Side-chain replacements in a minibinder against a Bosea transcriptional regulator

The starting design was a helical minibinder of 77 residues that lay with its first two helices against a helix-turn-helix transcriptional regulator from an unclassified Bosea. All structures and binding outcomes described here were computed, and none was measured.

The target sequence, possibly a single domain of the protein, was: MSEDLRPERLLKLGEVCHKTSCGSTFIYAEMRKERFPKSIKLAEKCVRWRESEIDAWILLRQEETRASAGGQ

The starting binder sequence was: SSPRERRLAIAIVRVIRRMVRGGAASLEQYKRILSRMRRAMPRELGRRFLEAARRARSPEEFLRGVERALDEWLRAQ

Computed backbone of the complex, before any changes:
């Protein structure tokens, strides 16, 4: 089946760090600033992020960086 | 559109909503971001998002515009 048919994945913190190439300290700092996707608390010690929202954040962040650099 | 495209479109608006509510960017920054990332979205949706950004007078108005554009686009799928 194509990747377009893949169901939504819920990512653990380690997977988020890997996918964004960012450390957990940075991720939690961005969450406090409301600049990062909201986490989903499935249980008391079980926090996840929707992969689609992480992907969207990467796109928005990457284009923001290019827009700033290209503004010169 | 594919299910993945629809999930991504929904996710983009959810992330924009978070950023607007958190004061993360100015309206001009959203216009630049959307202009540069339109290739990552379905063509029609990217056009509607950019129009919403151009018409908006505030980040909050921009958010409402992209939410409306998403809803209309999803209904057309």
């Amino acid at each position: 089946m194509s990747e377009d048919l893949r169901p939504e994945r819920l990512l653990k913190l380690g997977e988020v760090c890997h996918k964004t190439s960012c450390g957990s300290t940075f991720i939690y700092a961005e969450m406090r600033k409301e600049r990062f996707p909201k986490s989903i608390k499935l249980a008391e010690k079980c926090v996840r992020w929707r992969e689609s929202e992480i992907d969207a954040w990467i796109l928005l962040r990457q284009e923001e960086t290019r827009a700033s650099a290209g503004g010169q | 559109s594919s299910p993945r495209e629809r999930r991504l479109a929904i996710a983009i608006v959810r992330v924009i909503r978070r950023m607007v509510r958190g004061g993360a960017a100015s309206l001009e920054q959203y216009k630049r971001i959307l202009s540069r990332m339109r290739r990552a979205m379905p063509r029609e949706l990217g056009r509607r998002f950019l129009e919403a950004a151009r018409r908006a007078r505030s980040p909050e108005e921009f958010l409402r515009g992209v939410e409306r554009a998403l809803d209309e686009w999803l209904r057309a799928q």

The binder's first helix ran from the target's acidic N-terminal segment, past target Ser52, Glu53, Ala56 and Trp57, to the loop carrying target Glu34 and Arg35. Its second helix followed the target helix from Leu59 to Ala67. Both binder helices touched the target's hydrophobic Leu59 and Leu60. Each step made replacements in the best design so far, called the reference, and was judged against it.

The first step combined R7M and I12V in the first helix. Binder Arg7 had hydrogen-bonded to the backbone of target Arg6 and rested against Glu8, while binder Ile12 only grazed target Ala56 and Leu60. Predicted affinity was lower. Met7 touched target Ser52 instead, Val12 met target Ala56, and binder Arg4 lost contact with target Asp4. A methionine side chain cannot donate the lost hydrogen bond, which may explain part of the decline.

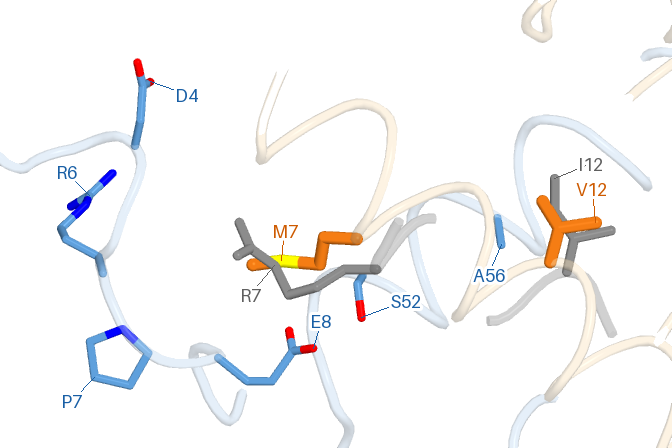
R7M and I12V near target Arg6, Glu8, Ser52 and Ala56, with old side chains in gray, new ones in orange and target residues in blue. The close-ups each come from a single predicted structure, whose polar contacts are dashed; the discussion ignores those that don't recur across predictions.

Next, I12Q altered the same lightly engaged isoleucine, and R32K replaced a second-helix arginine that lay against target Ala67. The pair was predicted to be very harmful. The variant could not be placed reliably on the target, so its contacts were unknown. A polar amide may have been poorly suited to the nonpolar surroundings of position 12.

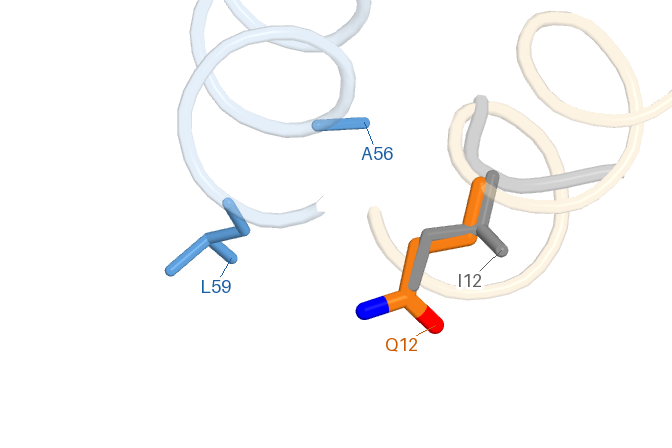
I12Q beside target Ala56 and Leu59.

R32I and R36M exchanged two second-helix arginines for hydrophobic residues. Both had touched target Ala67, and Arg36 also met target Glu63. Predicted affinity was much lower, and no dependable binding arrangement emerged. Removing positive charge beside the target's acidic Glu63 and Glu64 was a plausible cause.

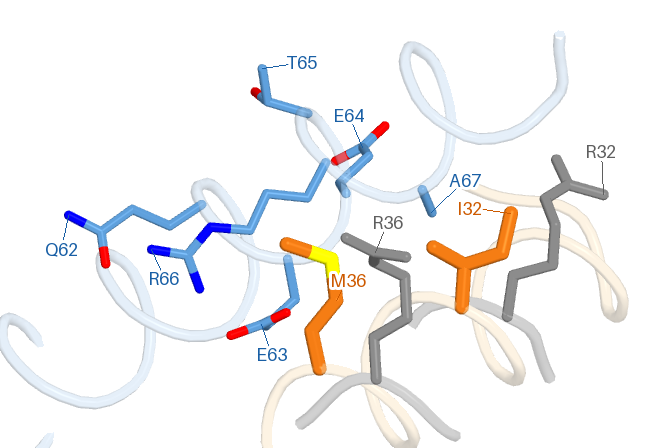
R32I and R36M laid onto the reference pose, near target Glu63, Glu64, Arg66 and Ala67.

The following step made R7A and R36H, changing the binder's contact with target Arg6 and Glu8 and its contact with target Glu63 and Ala67. This was predicted to be strongly harmful. The binder's position became uncertain, perhaps because shorter, largely uncharged side chains weakened the hold of both helices at once.

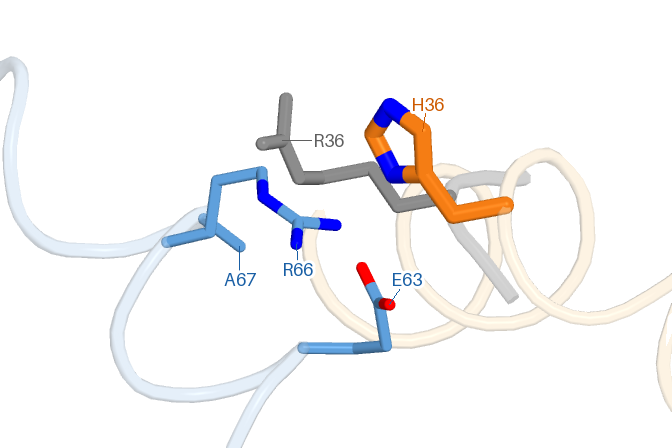
R36H with target Glu63, Arg66 and Ala67.

R18D reversed the charge of a first-helix residue lying against target Glu34, while R36Q neutralized the arginine at target Glu63 and Ala67. The variant had a much lower predicted affinity. Asp18 merely brushed target Glu34, Phe36 and Lys38, and Gln36 retained only target Glu63, although binder Gln29 now reached target Ala67. Both replacements probably matched the nearby glutamates less well than arginine had.

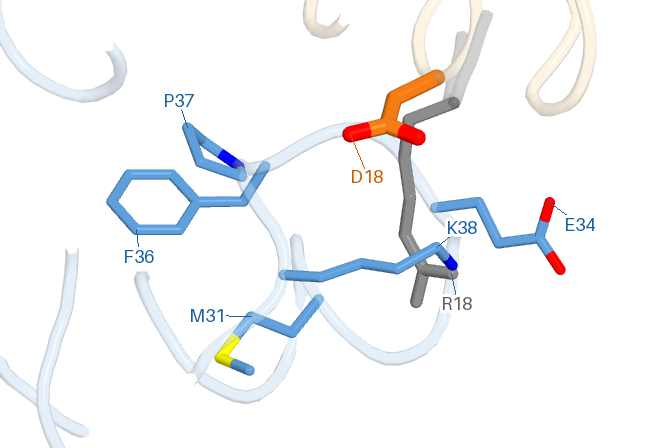
R18D near target Glu34, Phe36 and Lys38.

In the first helix, R14K was paired with R18W. Binder Arg14 had formed a salt bridge with target Glu53 while lying close to the like-charged Arg50, and binder Arg18 had touched target Glu34. The replacements were predicted to be harmful. Lys14 kept both charge interactions but no longer nestled against Glu53, and Trp18 moved onto target Phe36 and Pro37. Binder Val15 shifted from target Glu53 to Ala56, and binder Ile33 left target Leu60. The new aromatic contact apparently did not repay these losses.

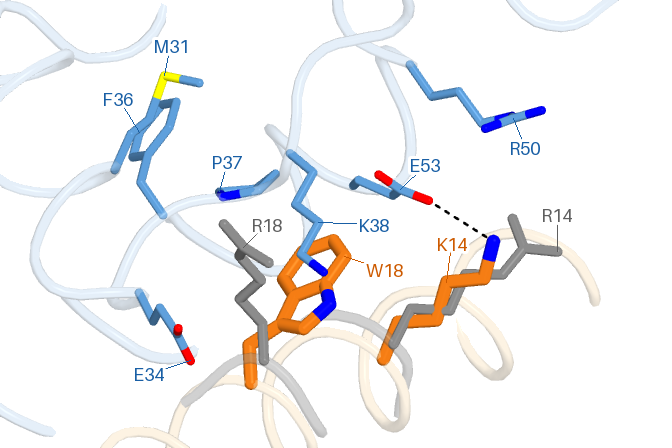
R14K and R18W with target Glu34, Phe36, Pro37, Arg50 and Glu53.

R32L and A40Y followed in the second helix, where Arg32 had touched target Ala67 and Ala40 had touched target Leu59. The pair was predicted to be harmless, with no clear gain, and was not retained. Leu32 and Tyr40 preserved those contacts, and the tyrosine added a hydrogen bond to target Glu63, while binder Ile33 lost target Leu60. Position 32 thus seemed not to require a charge, at least alongside Tyr40.

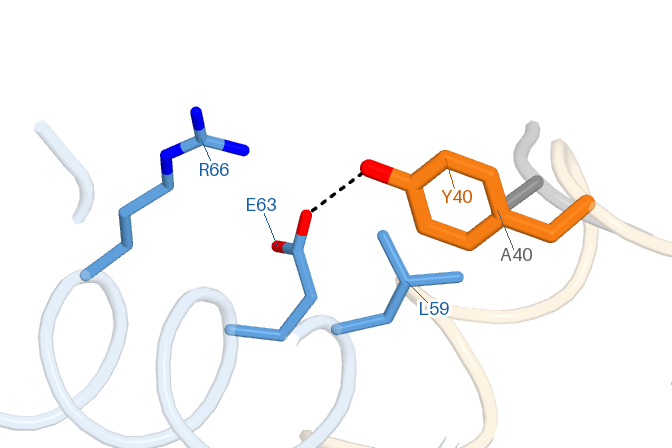
A40Y beside target Leu59, Glu63 and Arg66.

A11Y was then combined with R18D. Binder Ala11 had sat against target Ser52 and Glu53, and binder Arg18 against target Glu34. Predicted affinity was far lower, and the complex had no trustworthy geometry. Tyrosine may have been too large for the space occupied by a methyl group, but R18D had already appeared in an unfavorable pair and could have been responsible.

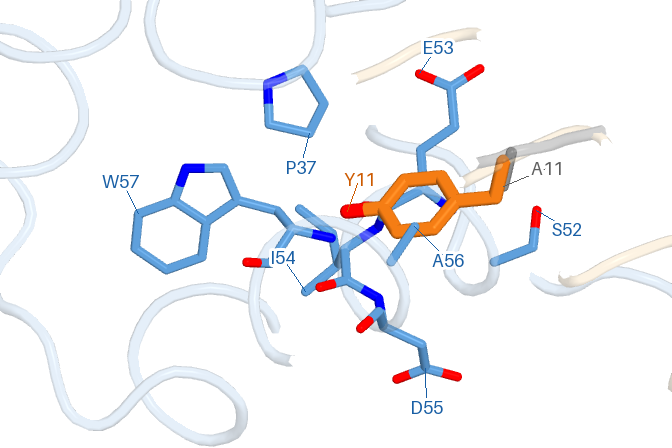
A11Y laid onto the reference pose, near target Ser52, Glu53 and Ala56.

The next replacements were A40H, at the alanine touching target Leu59, and R48A, at a third-helix arginine with no persistent target contact. Together they were predicted to be helpful, and the variant became the reference. His40 stayed against Leu59 and hydrogen-bonded to target Glu63, Ala48 remained unengaged, and binder Ile33 lost target Leu60. A polar ring seemed suited to this border between hydrophobic and acidic surface. However, tyrosine had made similar contacts without a net gain, so the hydrogen bond alone did not explain the result, and R48A may have contributed.

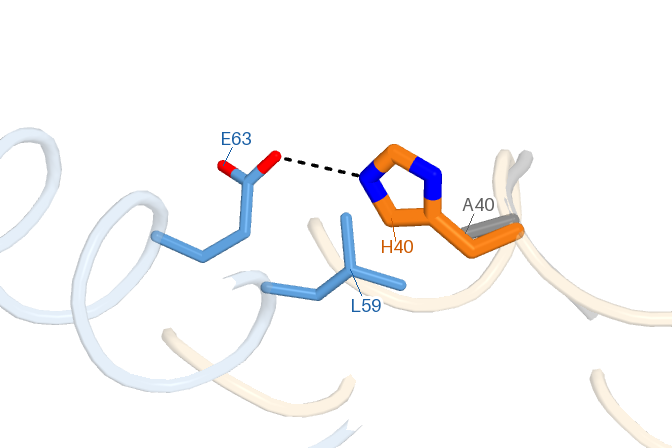
A40H with target Leu59 and Glu63.

On this new reference, L8F and R36L were tested. Binder Leu8 had contacted target Ala56, while binder Arg36 lay along target Glu63, Arg66 and Ala67, forming a salt bridge with the glutamate despite the neighboring positive charge. The step was predicted to be very harmful. Phe8 spread across target Asp55, Ala56 and Leu59, and new polar links joined binder Arg7 to target Glu8 and the backbone of binder Gly22 to target Arg35. Leu36, however, lost Glu63 entirely, which may have outweighed those additions.

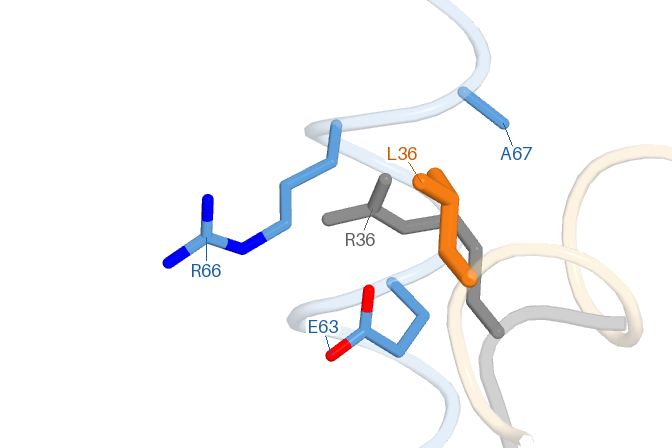
R36L near target Glu63, Arg66 and Ala67.

M19L changed a first-helix methionine resting on target Leu60, and Q29R changed a second-helix glutamine that scarcely reached target Ser68. Predicted affinity was higher, and both were carried forward. Leu19 lay against target Arg35, while Arg29 formed a salt bridge with target Glu64. Either the added contact with the loop or the charge pairing could have supplied the benefit.

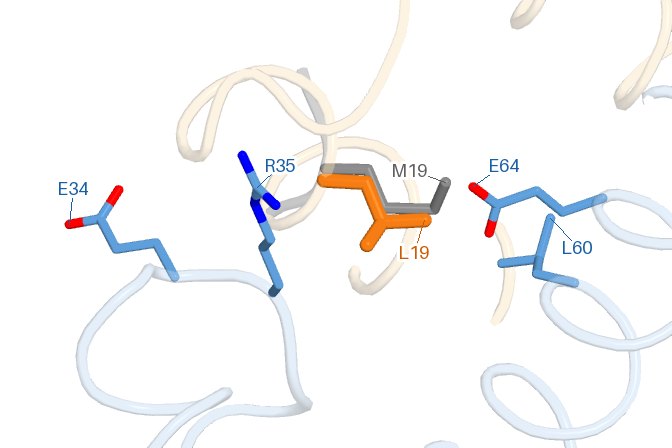
M19L among target Glu34, Arg35, Leu60 and Glu64.

The same positions were changed again with L19G and R29Q, removing the side chain at target Arg35 and reverting the partner of target Glu64. This gave a lower predicted affinity. Gly19 only skimmed target Glu34, and Gln29 hydrogen-bonded to target Ser68. Binder His40 also lost its hydrogen bond to target Glu63, and binder Arg36 left target Ala67. Glycine offers little packing surface and tends to destabilize helices, so it may have mattered as much as the missing salt bridge, or more.

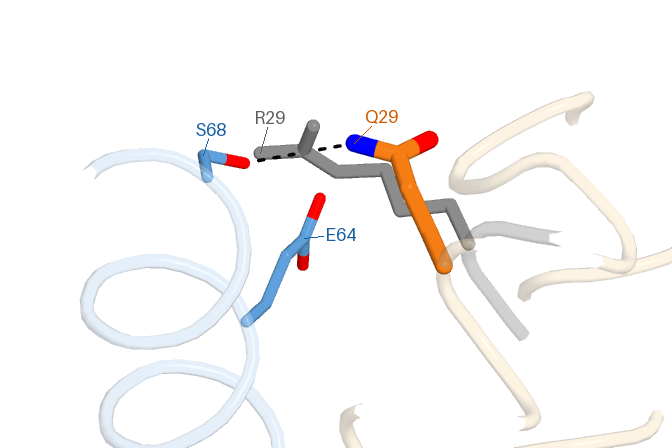
R29Q with target Glu64 and Ser68.

A11F and G22A enlarged two small first-helix residues. Ala11 had fitted against target Ser52 and Glu53, and Gly22 lay at the fringe of target Lys33 and Glu34. The combination was predicted to be severely harmful. No reliable complex was obtained, as in the step with Tyr11. This was consistent with a lack of room for a ring at position 11, although neither aromatic replacement was tested alone.

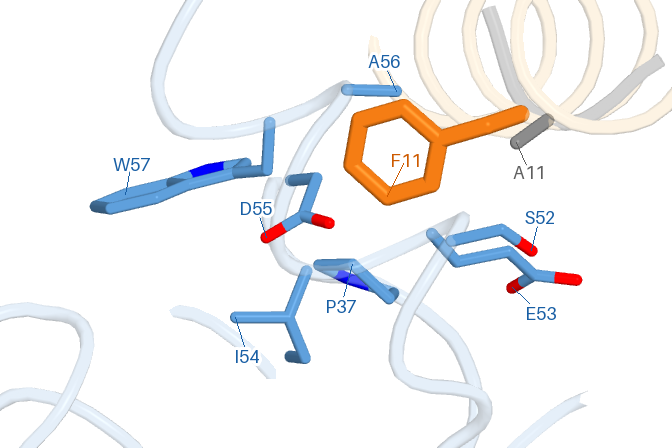
A11F laid onto the reference pose, beside target Ser52, Glu53 and Ala56.

R14I and R29E replaced the binder arginines that formed salt bridges with target Glu53 and Glu64, respectively. Predicted affinity was essentially unchanged, and the reference was kept. Ile14 still leaned on Glu53, whereas Glu29 had no lasting contact. These bridges may have been dispensable, or relief of the repulsion between binder Arg14 and target Arg50 may have offset their loss.

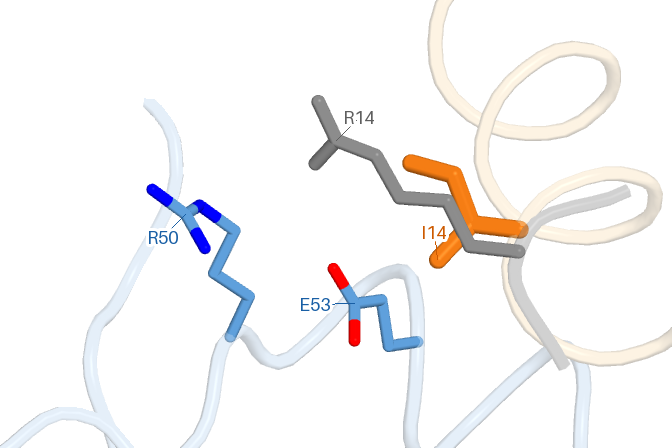
R14I near target Arg50 and Glu53.

Another step joined R18F with M37R. In the reference, binder Arg18 touched target Glu34 and Lys38 and hydrogen-bonded to the backbone of Phe36, while binder Met37 covered target Leu59, Leu60 and Glu63. Predicted affinity was much lower. Of those target residues, Phe18 retained only Lys38 and Arg37 only Leu59, and binder Leu8, Arg14 and Arg36 also lost packing contacts. The likely costs were the missing hydrogen bond and a charge introduced on a hydrophobic patch.

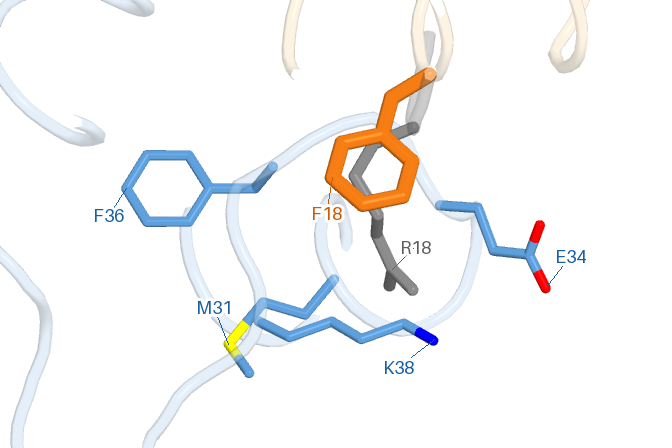
R18F with target Glu34, Phe36 and Lys38.

R32K and R36L were then made together. Binder Arg32 had only a glancing contact with target Ala67 at this stage, whereas binder Arg36 formed a salt bridge with target Glu63 and touched Arg66 and Ala67. The pair was predicted to be highly harmful. Lys32 met Ala67, and Leu36 still touched Glu63 and Ala67 but could not pair charges. Since R32K conserved the charge, the lost bridge at position 36 was the more likely cause.

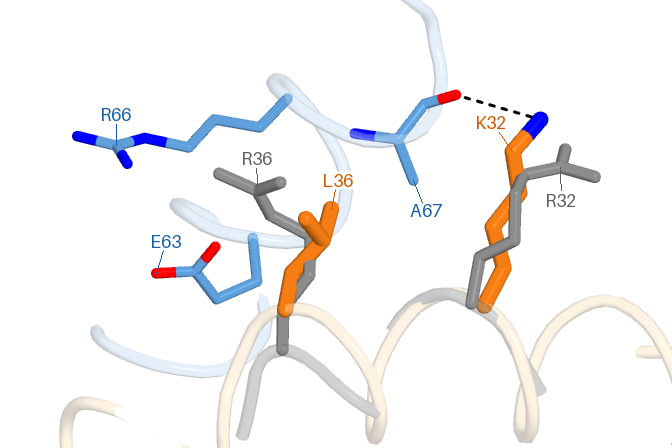
R32K and R36L beside target Glu63, Arg66 and Ala67.

S2Y and G22Y placed tyrosines at either end of the first helix. Binder Ser2, in the preceding loop, had touched target Asp4, and binder Gly22 had just reached target Lys33 and Glu34. A far lower predicted affinity resulted. Tyr2 made no stable contact, while Tyr22 settled against Glu34. Contacts also shifted elsewhere, with binder Val15 leaving target Glu53 and binder Arg36 leaving target Ala67. Bulk beside the target loop may have disturbed the fit, though the contacts did not clearly account for so large an effect.

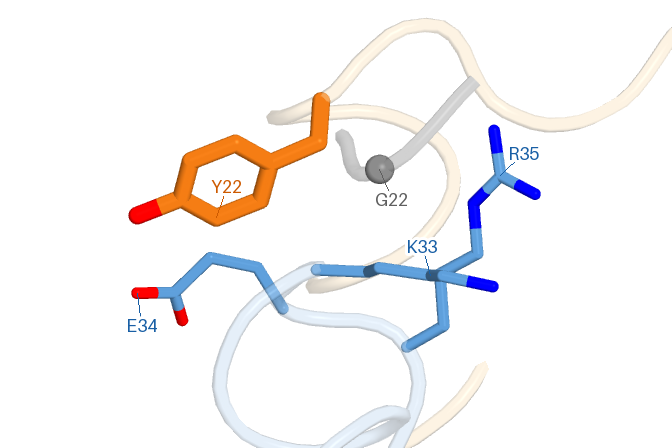
G22Y near target Lys33, Glu34 and Arg35.

I16T changed a first-helix isoleucine lying on target Leu60, and A25Y changed an alanine in the following loop that had no regular target contact. The pair was predicted to be helpful and entered the reference. Thr16 hardly reached Leu60, but Tyr25 lay against target Glu64. In addition, binder Arg7 met target Ser52, binder Arg18 gained a salt bridge with target Glu34, and binder Arg32 hydrogen-bonded to the backbone of target Ala67. Tyrosine may have usefully extended the interface, or the smaller threonine may have let the binder settle differently.

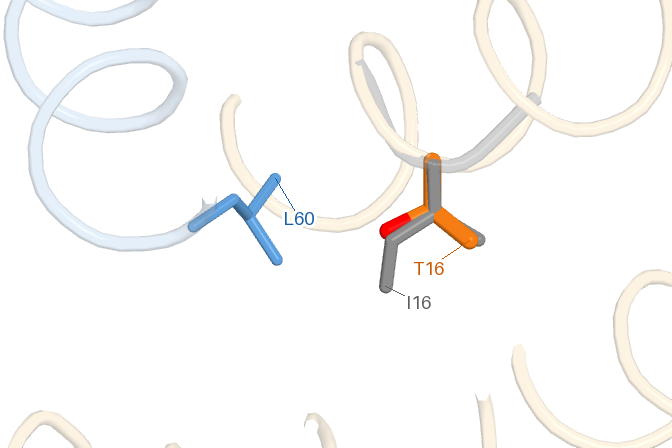
I16T beside target Leu60.

This last variant was the best overall, with a much higher predicted affinity than the starting design and a confidently modelled interface. It carried I16T, M19L, A25Y, Q29R, A40H and R48A.

Its sequence was: SSPRERRLAIAIVRVTRRLVRGGAYSLERYKRILSRMRRHMPRELGRAFLEAARRARSPEEFLRGVERALDEWLRAQ

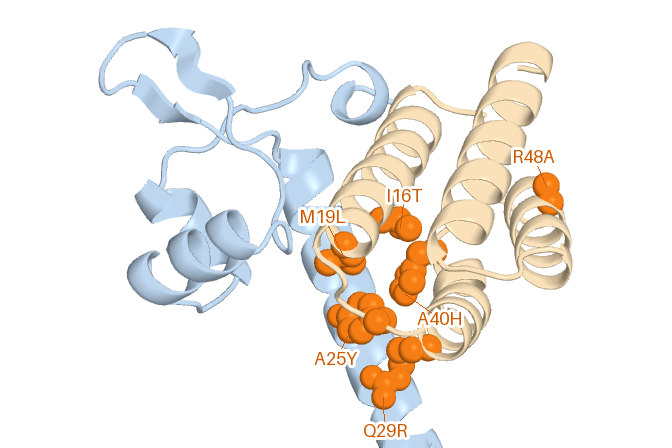
The final complex, with the target in pale blue, the binder in pale orange and side chains that differ from the start as orange spheres.

Because replacements always came in pairs, the preferences of individual positions remained inferences. The predictions favored a nonpolar center, with binder Leu8, Val15 and Met37 covering target Ala56, Trp57, Leu59 and Leu60, and a small residue at binder position 11 against target Ser52 and Glu53. Around this center they favored arginines that could pair with glutamates or bond to the target backbone. The most consistent cases were binder Arg36 at target Glu63 and binder Arg18 at target Glu34 and Phe36, followed by binder Arg7 at target Arg6. At the margins, the favored combinations placed binder Leu19 at target Arg35, binder Tyr25 at target Glu64, and binder His40 between target Leu59 and Glu63. They also retained binder Gly22, whose backbone, like that of Gly23, hydrogen-bonded to target Arg35 in the final model.

Positive charge at binder positions 14, 29 and 32 appeared more negotiable. The predictions disfavored variants that gave up Arg7, Arg18 or Arg36, put an aromatic ring at position 11, altered Ile12, added a side chain at position 22, removed the side chain at position 19, or brought a charge to position 37.